# Reading a nanobody's grip on shikimate kinase

## The two sequences

What is the target? It is shikimate kinase, an enzyme of the pathway by which bacteria and plants make aromatic amino acids. The sequence may be one domain of it.

Target: MRNLILVGPMGAGKSTIGRLLAKELRLLFKDSDKEIELRCGANIPWIFDKEGEPGFRDREQAMIAELCALDGVVLATGGGAVMREANRQALHQGGRVIYLHASVEQQVGRTARDRNRPLLRTANPEATLRTLLETRDPLYREIADLVVETDERPPRMVVIDILERLQQLPPR

What is the binder? It is a nanobody, a single antibody domain with three binding loops, CDR1 to CDR3. Residues are numbered sequentially along each chain, not by an antibody scheme.

Starting nanobody: QVQLQESGGGLVQPGGSLRLSCAASGSPIRLYVMGWYRQPPGKQREWVATILSDGETFYADSVKGRFAISRDNAKNTVYLQMNDLKPEDTAVYYCNALLYLENSWGQGTQVTVSS

The two are predicted to dock like this:
């Protein structure tokens, strides 16, 4: 399969980087969170409010399995997608996995205005982001073929880093 | 499927210039991300320069300001202009074409910078 899969925390630029990569590689861009919203006819905050986090994670798992079976896509995933082993297996088998890393400091700055993140609706978003990264970082690294730093880098420089490293990976 | 053939390598004195060419056939290069890589003696292959589909160019720090990548879509050819060459630029230089996560490589051309 000719898929490129982006994992990483919110604020790492998965959609921005993913769209640029899809353009340069002549692949389709898919975002699993957007596909969930289209399928449900509702935004993610509504799904969380109505069905809770477990309901959202069930929908996410089904969507990831579906999208990873496609061919010729750049897939951006939600920050929490790696928490379930079934998702890690599907992503790892579905294509080449790029972990877009961002420090908590960068995540705070990049998500400060984002009201569409239920997990950041707390009194202390920085503490939440730190806990999420500490828990998830090993899981991102477990399945990643490449780990790419995004801190203080323009999206186009991140894209170039990915493209040149892809050109040096062994053939599949 | 694109096929790539490099040319223009050779022996040059330090401070000199050389222009490498990468002629492509079988597919138009405008569809690809095009790049140059090099393998110095006894070392791993390393990235040199990339030109994106919109024409924007990027360079490794070691060659920035001295090398220039360009493409001529009408001739289906990518170039690497190398100026102010140094002994550490000695390597086999490879052209690469990337599309749909598929890499195509040329055979390489030797550049030797020696006094």
């Amino acid at each position: 399969m000719r898929n490129l899969i982006l994992v990483g925390p919110m604020g790492a630029g998965k959609s921005t980087i993913g769209r640029l990569l899809a353009k340069e590689l002549r692949l389709l861009f898919k975002d699993s969170d957007k596909e969930i919203e289209l399928r449900c006819g509702a935004n993610i905050p509504w799904i969380f409010d109505k069905e809770g986090e477990p309901g959202f994670r069930d929908r996410e798992q089904a969507m990831i399995a579906e999208l990873c079976a496609l061919d010729g896509v750049v897939l951006a995933t939600g920050g929490g997608a790696v928490m379930r082993e079934a998702n890690r297996q599907a992503l790892h088998q579905g294509g080449r996995v790029i972990y877009l890393h961002a420090s908590v400091e960068q995540q705070v700055g990049r998500t400060a205005r984002d009201r569409n993140r239920p997990l950041l609706r707390t009194a202390n978003p920085e503490a939440t982001l730190r806990t999420l990264l500490e828990t998830r970082d090993p899981l991102y690294r477990e399945i990643a073929d490449l780990v790419v730093e995004t801190d203080e880098r323009p999206p186009r420089m991140v894209v170039i880093d990915i493209l040149e490293r892809l050109q040096q990976l062994p053939p599949r | 499927q694109v096929q790539l053939q490099e040319s223009g390598g050779g022996l040059v004195q330090p401070g000199g210039s050389l222009r490498l060419s990468c002629a492509a056939s079988g597919s138009p290069i405008r569809l690809y991300v095009m790049g140059w890589y090099r393998q110095p003696p006894g070392k791993q292959r390393e990235w040199v320069a990339t030109i994106l589909s919109d024409g924007e160019t990027f360079y490794a720090d070691s060659v920035k300001g001295r090398f220039a990548i360009s493409r001529d879509n009408a001739k289906n050819t990518v170039y690497l202009q190398m100026n102010d060459l140094k002994p550490e630029d000695t390597a086999v230089y490879y052209c690469n074409a990337l599309l749909y996560l598929e890499n195509s490589w040329g055979q390489g051309t030797q550049v030797t910078v020696s006094s």

## The site

Where does the binder sit? It covers the target's first residues (M1 to L4), the stretch from K23 to L27, and a helical face running from R156 to Q168. The site mixes greasy residues (L25, L27, M157, I160) with charged ones (K23, E24, R26, R156).

How does the starting design meet it? CDR3 lays L98, Y100 and L101 around L25 and L27. In CDR2, L52 and F58 meet I160, while D54 and E56 form salt bridges with R156. CDR1 reaches R26 through its backbone.

How far can the answers be trusted? Structures and binding effects alike are computed by a model, not measured, so whether any design really binds is unknown.

## CDR3, CDR2 and CDR1 around the starting pose

What is the net effect on binding when the starting design is altered to give the L101→D variant?

Prediction: a large net loss in binding, so the starting design stays the best so far. In CDR3, the binder's L101 nestles among the target's R2, N3, L25 and L27. The model finds no reliable placement for D101, so its new contacts cannot be read. A likely reason is that a negative charge suits the greasy surface of L25 and L27 poorly.

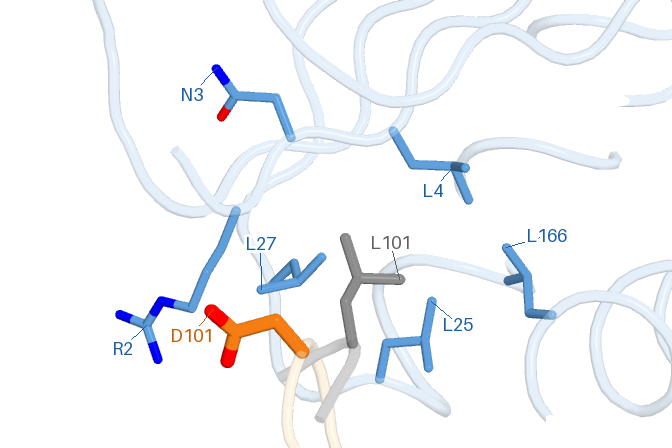
Close-up of L101→D laid onto the earlier design's pose, with the old side chain in gray, the new one in orange and target residues such as R2, L25 and L27 in blue. In every panel, a dashed line is a polar contact in that particular model; the discussion ignores those that don't recur across predictions.

Is the variant with two CDR2 replacements, T50→V and F58→L, a stronger binder than the best design so far?

Prediction: no, it is much weaker, and it is set aside. The binder's T50 rests against the target's I160, and F58 lies against M157 and I160. Neither new side chain is placed reliably. Losing the aromatic ring at 58 may cost contact with that greasy patch, but the pair is tested together and the blame cannot be divided.

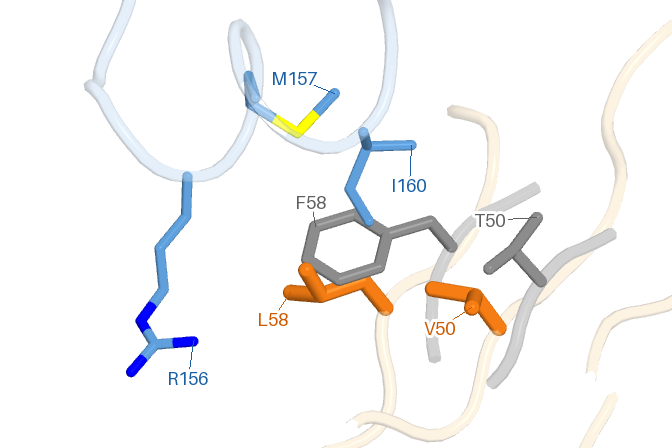
Close-up of T50→V and F58→L beside target residues R156, M157 and I160.

May I ask whether the variant carrying L31→W in CDR1 and S53→H in CDR2 binds the target less or more avidly than the best design so far?

Prediction: about equally avidly, so the best design is unchanged. W31 keeps the backbone hydrogen bond to the target's R26 and adds contact with that residue. H53 loses the backbone hydrogen bond that S53 makes to E24, but still hydrogen-bonds to E24 and now rests against it. The gains and losses perhaps cancel.

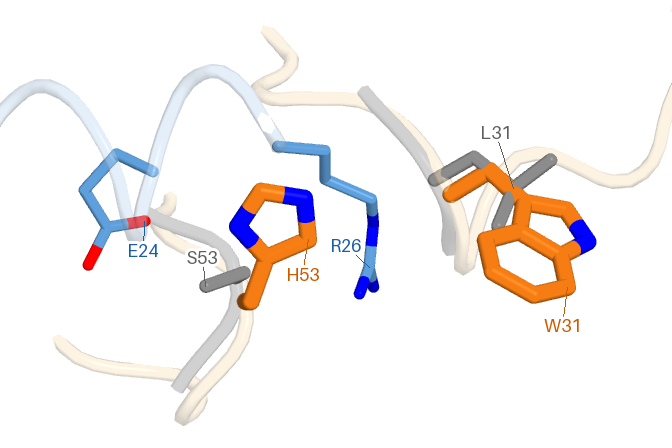
Close-up of L31→W and S53→H beside target residues E24 and R26.

Would L98→G together with Y100→L, both in CDR3, strengthen how the binder grips the target?

Prediction: no, the grip weakens greatly, and the pair is not kept. The binder's L98 touches the target's L25 and Q167. Y100 covers R2, R26 and L27, and its backbone pairs with that of L25. Neither replacement has a dependable pose. Glycine has no side chain to offer L25, which may be part of the loss, though the two changes cannot be separated here.

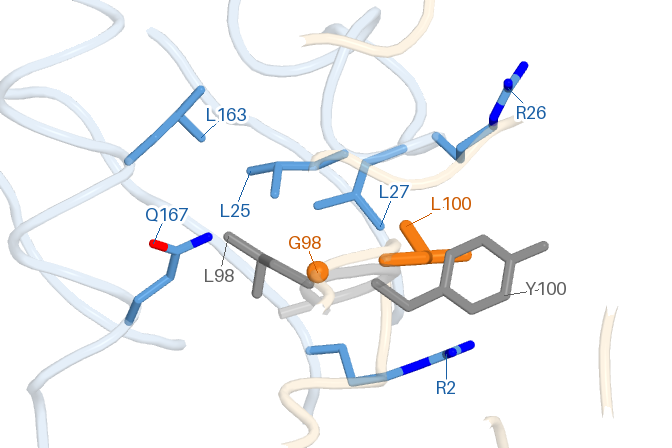
Close-up of L98→G and Y100→L laid onto the earlier design's pose, near target residues L25, R26, L27 and Q167.

## The middle of CDR2

If the S53→R variant were made, would it lose grip on the target?

Prediction: no, its grip would tighten, and R53 is carried forward. The binder's S53 hydrogen-bonds to the target's E24. R53's side chain instead hydrogen-bonds to the backbone of K23 and E24 and lies against R26, despite the like charge there. The backbone hydrogen bonds from R30 and L31 to R26 disappear. The arginine's longer reach may more than repay them.

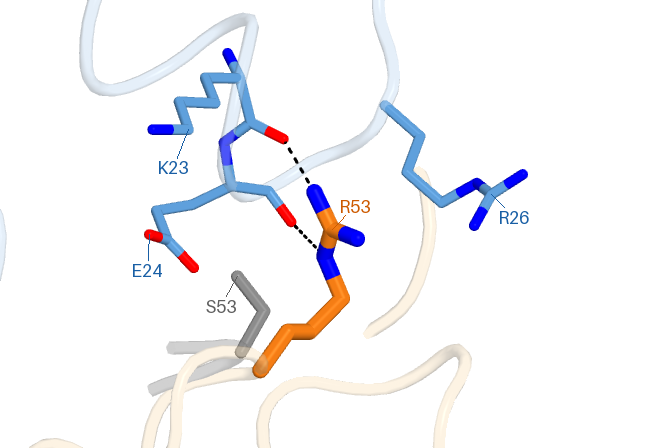
Close-up of S53→R beside target residues K23, E24 and R26.

Does the variant with L52→Y and E56→T, both in CDR2, show enhanced affinity over the best design so far?

Prediction: no, it is greatly diminished, and the best design stands. The binder's L52 sits against the target's E24 and I160, while E56 forms a salt bridge with R156. Neither new residue is placed with confidence. Threonine carries no charge, so it cannot replace that salt bridge, a probable part of the cost. What tyrosine contributes remains unknown.

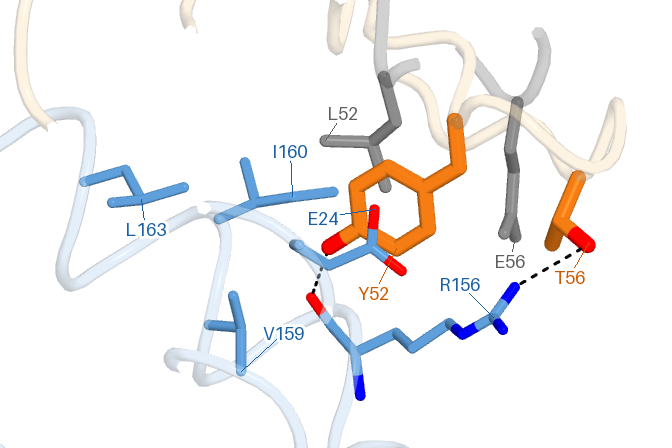
Close-up of L52→Y and E56→T near target residues E24, R156 and I160.

What is the net effect on binding when the best design so far is altered to give the variant with R53→Y in CDR2 and N103→F in CDR3?

Prediction: a large net loss in binding, so R53 and N103 stay. Y53 touches only the target's E24, without the arginine's hydrogen bonds. F103 still meets Q167 and adds L166, while Y100 loses its contact with M1. A bulky, greasy ring may suit the polar Q167 less well than asparagine does, but the trial does not say which replacement matters more.

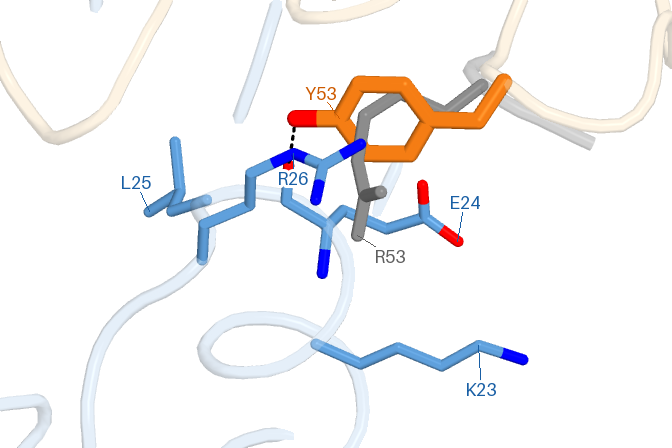
Close-up of R53→Y beside target residues K23, E24, L25 and R26.

## Position 100 in CDR3

Is the Y100→V variant a stronger binder than the best design so far?

Prediction: no, it is much weaker, and Y100 remains. In this design the binder's Y100 touches the target's M1, R26 and L27, and its backbone pairs with that of L25. V100 has no trustworthy pose, so what replaces those contacts is unclear. One possibility is that a small, purely greasy side chain suits the surroundings of charged R26 poorly.

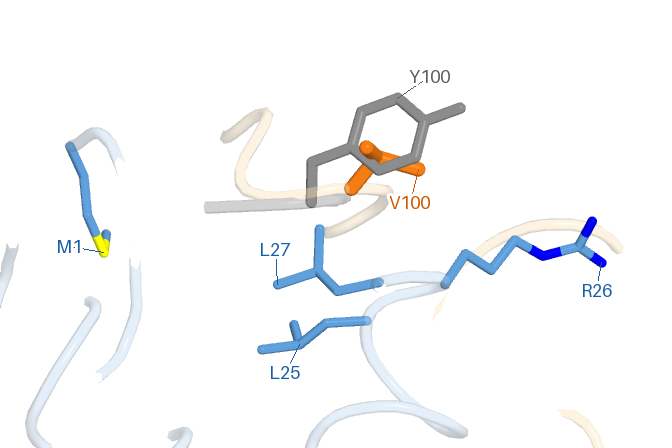
Close-up of Y100→V beside target residues M1, L25, R26 and L27.

May I ask whether the Y100→L variant, with that single replacement, binds the target less or more avidly than the best design so far?

Prediction: less avidly, so tyrosine is retained. L100 keeps the backbone pairing with the target's L25 and still touches R26 and L27, but loses M1. The binder's Y37 also loses its contact with Q168. As with valine, a side chain without any polar group may be a poor match beside R26. Leucine here is therefore unfavorable even without the change at 98.

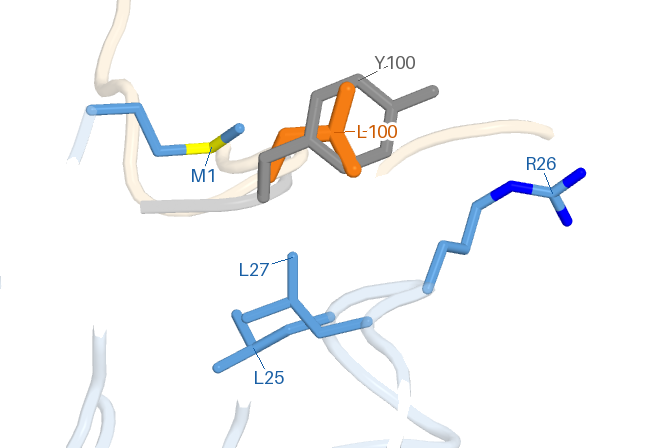
Close-up of Y100→L beside target residues M1, L25, R26 and L27.

## The acidic pair in CDR2

Would D54→Y together with E56→H strengthen how the binder grips the target?

Prediction: no, it weakens the grip greatly, and both acids stay. The binder's D54 and E56 each form a salt bridge with the target's R156, although D54 also lies near the like-charged E24. Y54 makes no lasting contact, and H56 merely rests against R156. Losing both negative charges opposite an arginine is the likeliest reason, though the two losses are not separated.

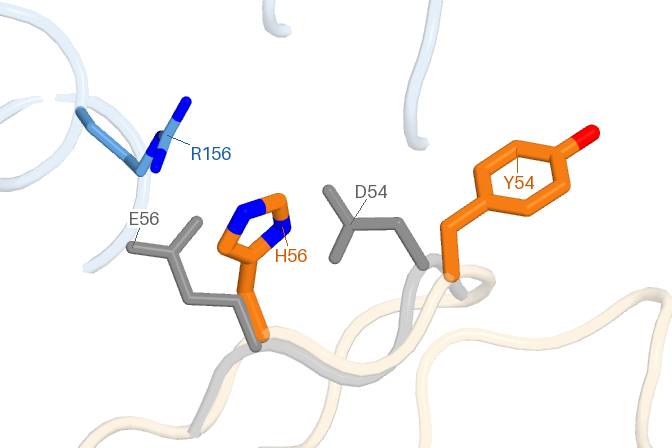
Close-up of D54→Y and E56→H beside target residue R156.

## CDR3 from 100 to 103, with CDR1 and CDR2 behind it

If the variant with Y100→G and E102→R were made, would it lose grip on the target?

Prediction: no, its grip would tighten, and both replacements are carried forward. G100 keeps only the backbone pairing with the target's L25, giving up the tyrosine's contacts with M1, R26 and L27. E102 merely grazes M1, and R102 finds no stable partner. The binder's L99 also leaves R26. These contacts do not explain the gain, and neither replacement can claim it alone.

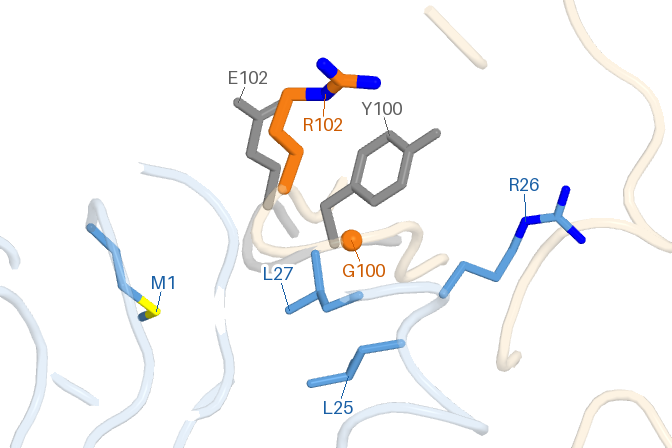
Close-up of Y100→G and E102→R near target residues M1, L25, R26 and L27.

Does the variant with V33→I in CDR1 and L52→V in CDR2 show enhanced affinity over the best design so far?

Prediction: no, it is comparable, so V33 and L52 stay. I33 makes fuller contact with the target's E24, whereas V52 only brushes E24, R156 and I160. The binder's W47 gains a backbone hydrogen bond to Q168, but G100 loses its pairing with L25 and N103 its contact with Q167. Exchanging one greasy side chain for another of similar size may simply change little overall.

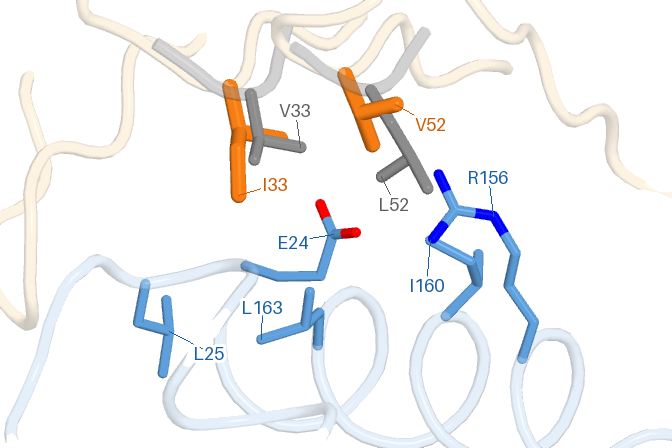
Close-up of V33→I and L52→V near target residues E24, R156 and I160.

What is the net effect on binding when the best design so far is altered by G100→Q and N103→S, both in CDR3?

Prediction: a net gain in binding, and both replacements are carried forward. Q100 keeps the backbone pairing with the target's L25, while its side chain hydrogen-bonds to the backbone of R26 and touches L27. S103 retains the hydrogen bond to Q167 with less contact around it. The binder's L99 meets R26 again. Glutamine's added polar group may help, but the pair shares the credit.

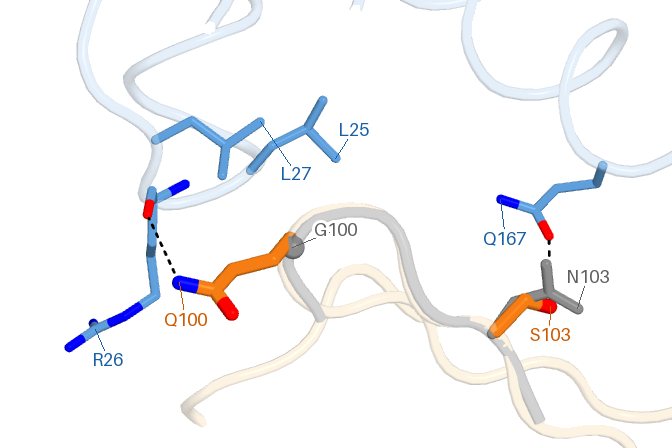
Close-up of G100→Q and N103→S beside target residues L25, R26, L27 and Q167.

Is the variant with Q100→G and S103→Q a stronger binder than the best design so far?

Prediction: no, it is weaker, so Q100 and S103 remain. G100 keeps its backbone pairing with the target's L25 but loses the side-chain links to R26 and L27. Q103 touches Q167 and hydrogen-bonds to its backbone. The binder's Y37 gains a hydrogen bond to Q167, while W105 loses contact with it. The lost polar side chain at 100 may outweigh the new bonds, though position 103 changes too.

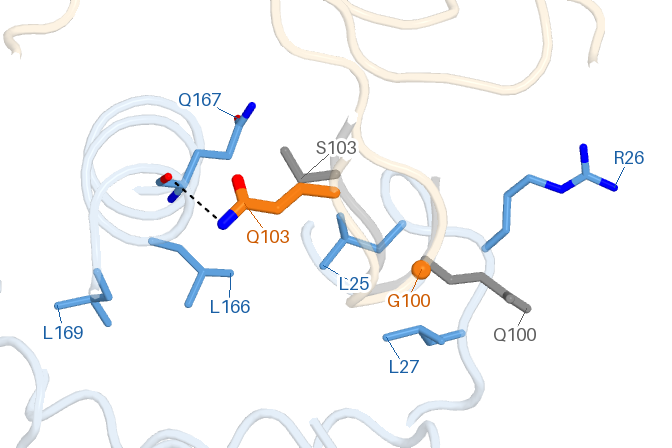
Close-up of Q100→G and S103→Q near target residues L25, R26, L27 and Q167.

## Positions 101 and 53, with CDR1

May I ask whether the variant with L31→H in CDR1 and L101→R in CDR3 binds the target less or more avidly than the best design so far?

Prediction: less avidly, and neither replacement is kept. H31 hydrogen-bonds to the target's R26, which L31 only skims. R101 forms a salt bridge with D71 and touches M1, R2 and G72, but gives up N3 and L27. Trading leucine's greasy contact for a charge near R2 may cost more than the salt bridge returns, although the histidine's share is unknown.

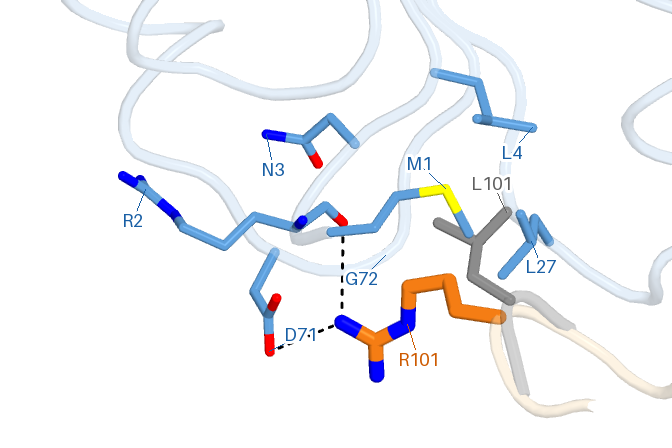
Close-up of L101→R near target residues M1, R2, L27 and D71.

Would L101→W strengthen how the binder grips the target?

Prediction: no, it weakens the grip greatly, so L101 stays. The binder's L101 touches the target's M1, N3 and L27. W101 instead meets M1, L4, L25, L27 and L166, while the binder's N96 loses contact with Q167. The new contacts look generous and do not explain so large a loss. Tryptophan's bulk may disturb the fit around it.

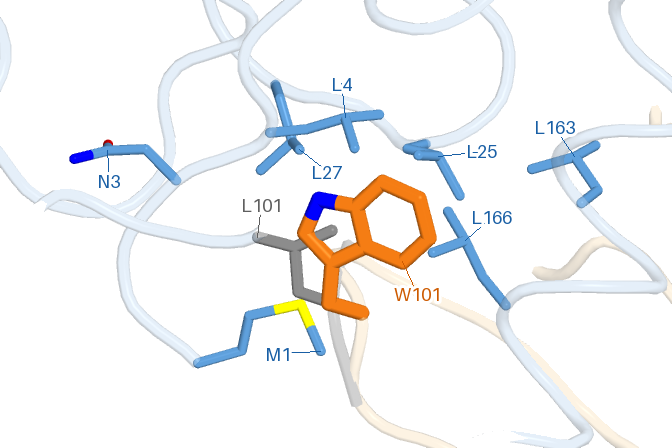
Close-up of L101→W among target residues M1, L4, L25, L27 and L166.

If the R53→G variant were made, would it lose grip on the target?

Prediction: no, its grip stays about the same, so the best design is unchanged. G53 gives up the hydrogen bonds to the backbone of K23 and E24 and the contact with R26, and only grazes E24. In return, the binder's L31 regains a backbone hydrogen bond to R26, and Q100 touches M1. Removing arginine also removes its like charge near R26, which may help balance the account.

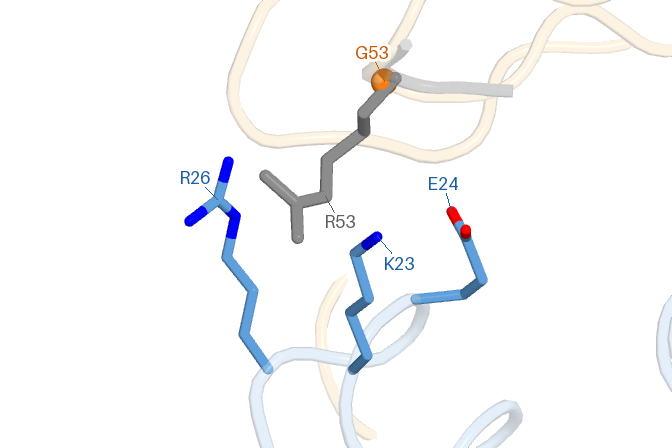
Close-up of R53→G beside target residues K23, E24 and R26.

## What this target wants from a binder

Which design is best overall? It is the one reached by G100→Q with N103→S. It differs from the start at R53, Q100, R102 and S103, and is predicted to bind far more strongly.

Final nanobody: QVQLQESGGGLVQPGGSLRLSCAASGSPIRLYVMGWYRQPPGKQREWVATILRDGETFYADSVKGRFAISRDNAKNTVYLQMNDLKPEDTAVYYCNALLQLRSSWGQGTQVTVSS

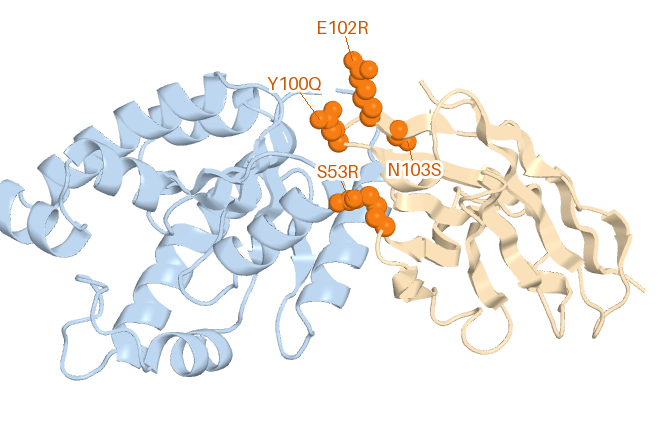
The whole final complex, with the target in pale blue, the binder in pale orange and the side chains that differ from the start as orange spheres.

Which positions carry the interface, and what do they need? The predictions most clearly favor leucine at 101, against the target's M1, N3 and L27. Aspartate and tryptophan there each cost a great deal alone, and arginine fares worse alongside a CDR1 change. They also favor acids at 54 and 56, facing R156, since every variant that removes one or both loses heavily, always with another change present.

What suits position 100? Glutamine, beside R26 and L27, belongs to the best design, while leucine and valine are each unfavorable alone. Glycine appears in both a gain and a loss, each time with a partner. At 103, facing Q167, small polar serine looks suitable and phenylalanine doubtful, but no trial isolates that position.

Where is there freedom? Arginine at 53 helps early, yet glycine later does about as well, so that site is not a firm anchor. Modest greasy swaps at 33 and 52 are tolerated together.

What should be avoided? The predictions advise against charge or excess bulk at 101, against losing the acids opposite R156, and, more tentatively, against trimming L98 or F58. They also warn that more contacts do not always mean a better predicted binder.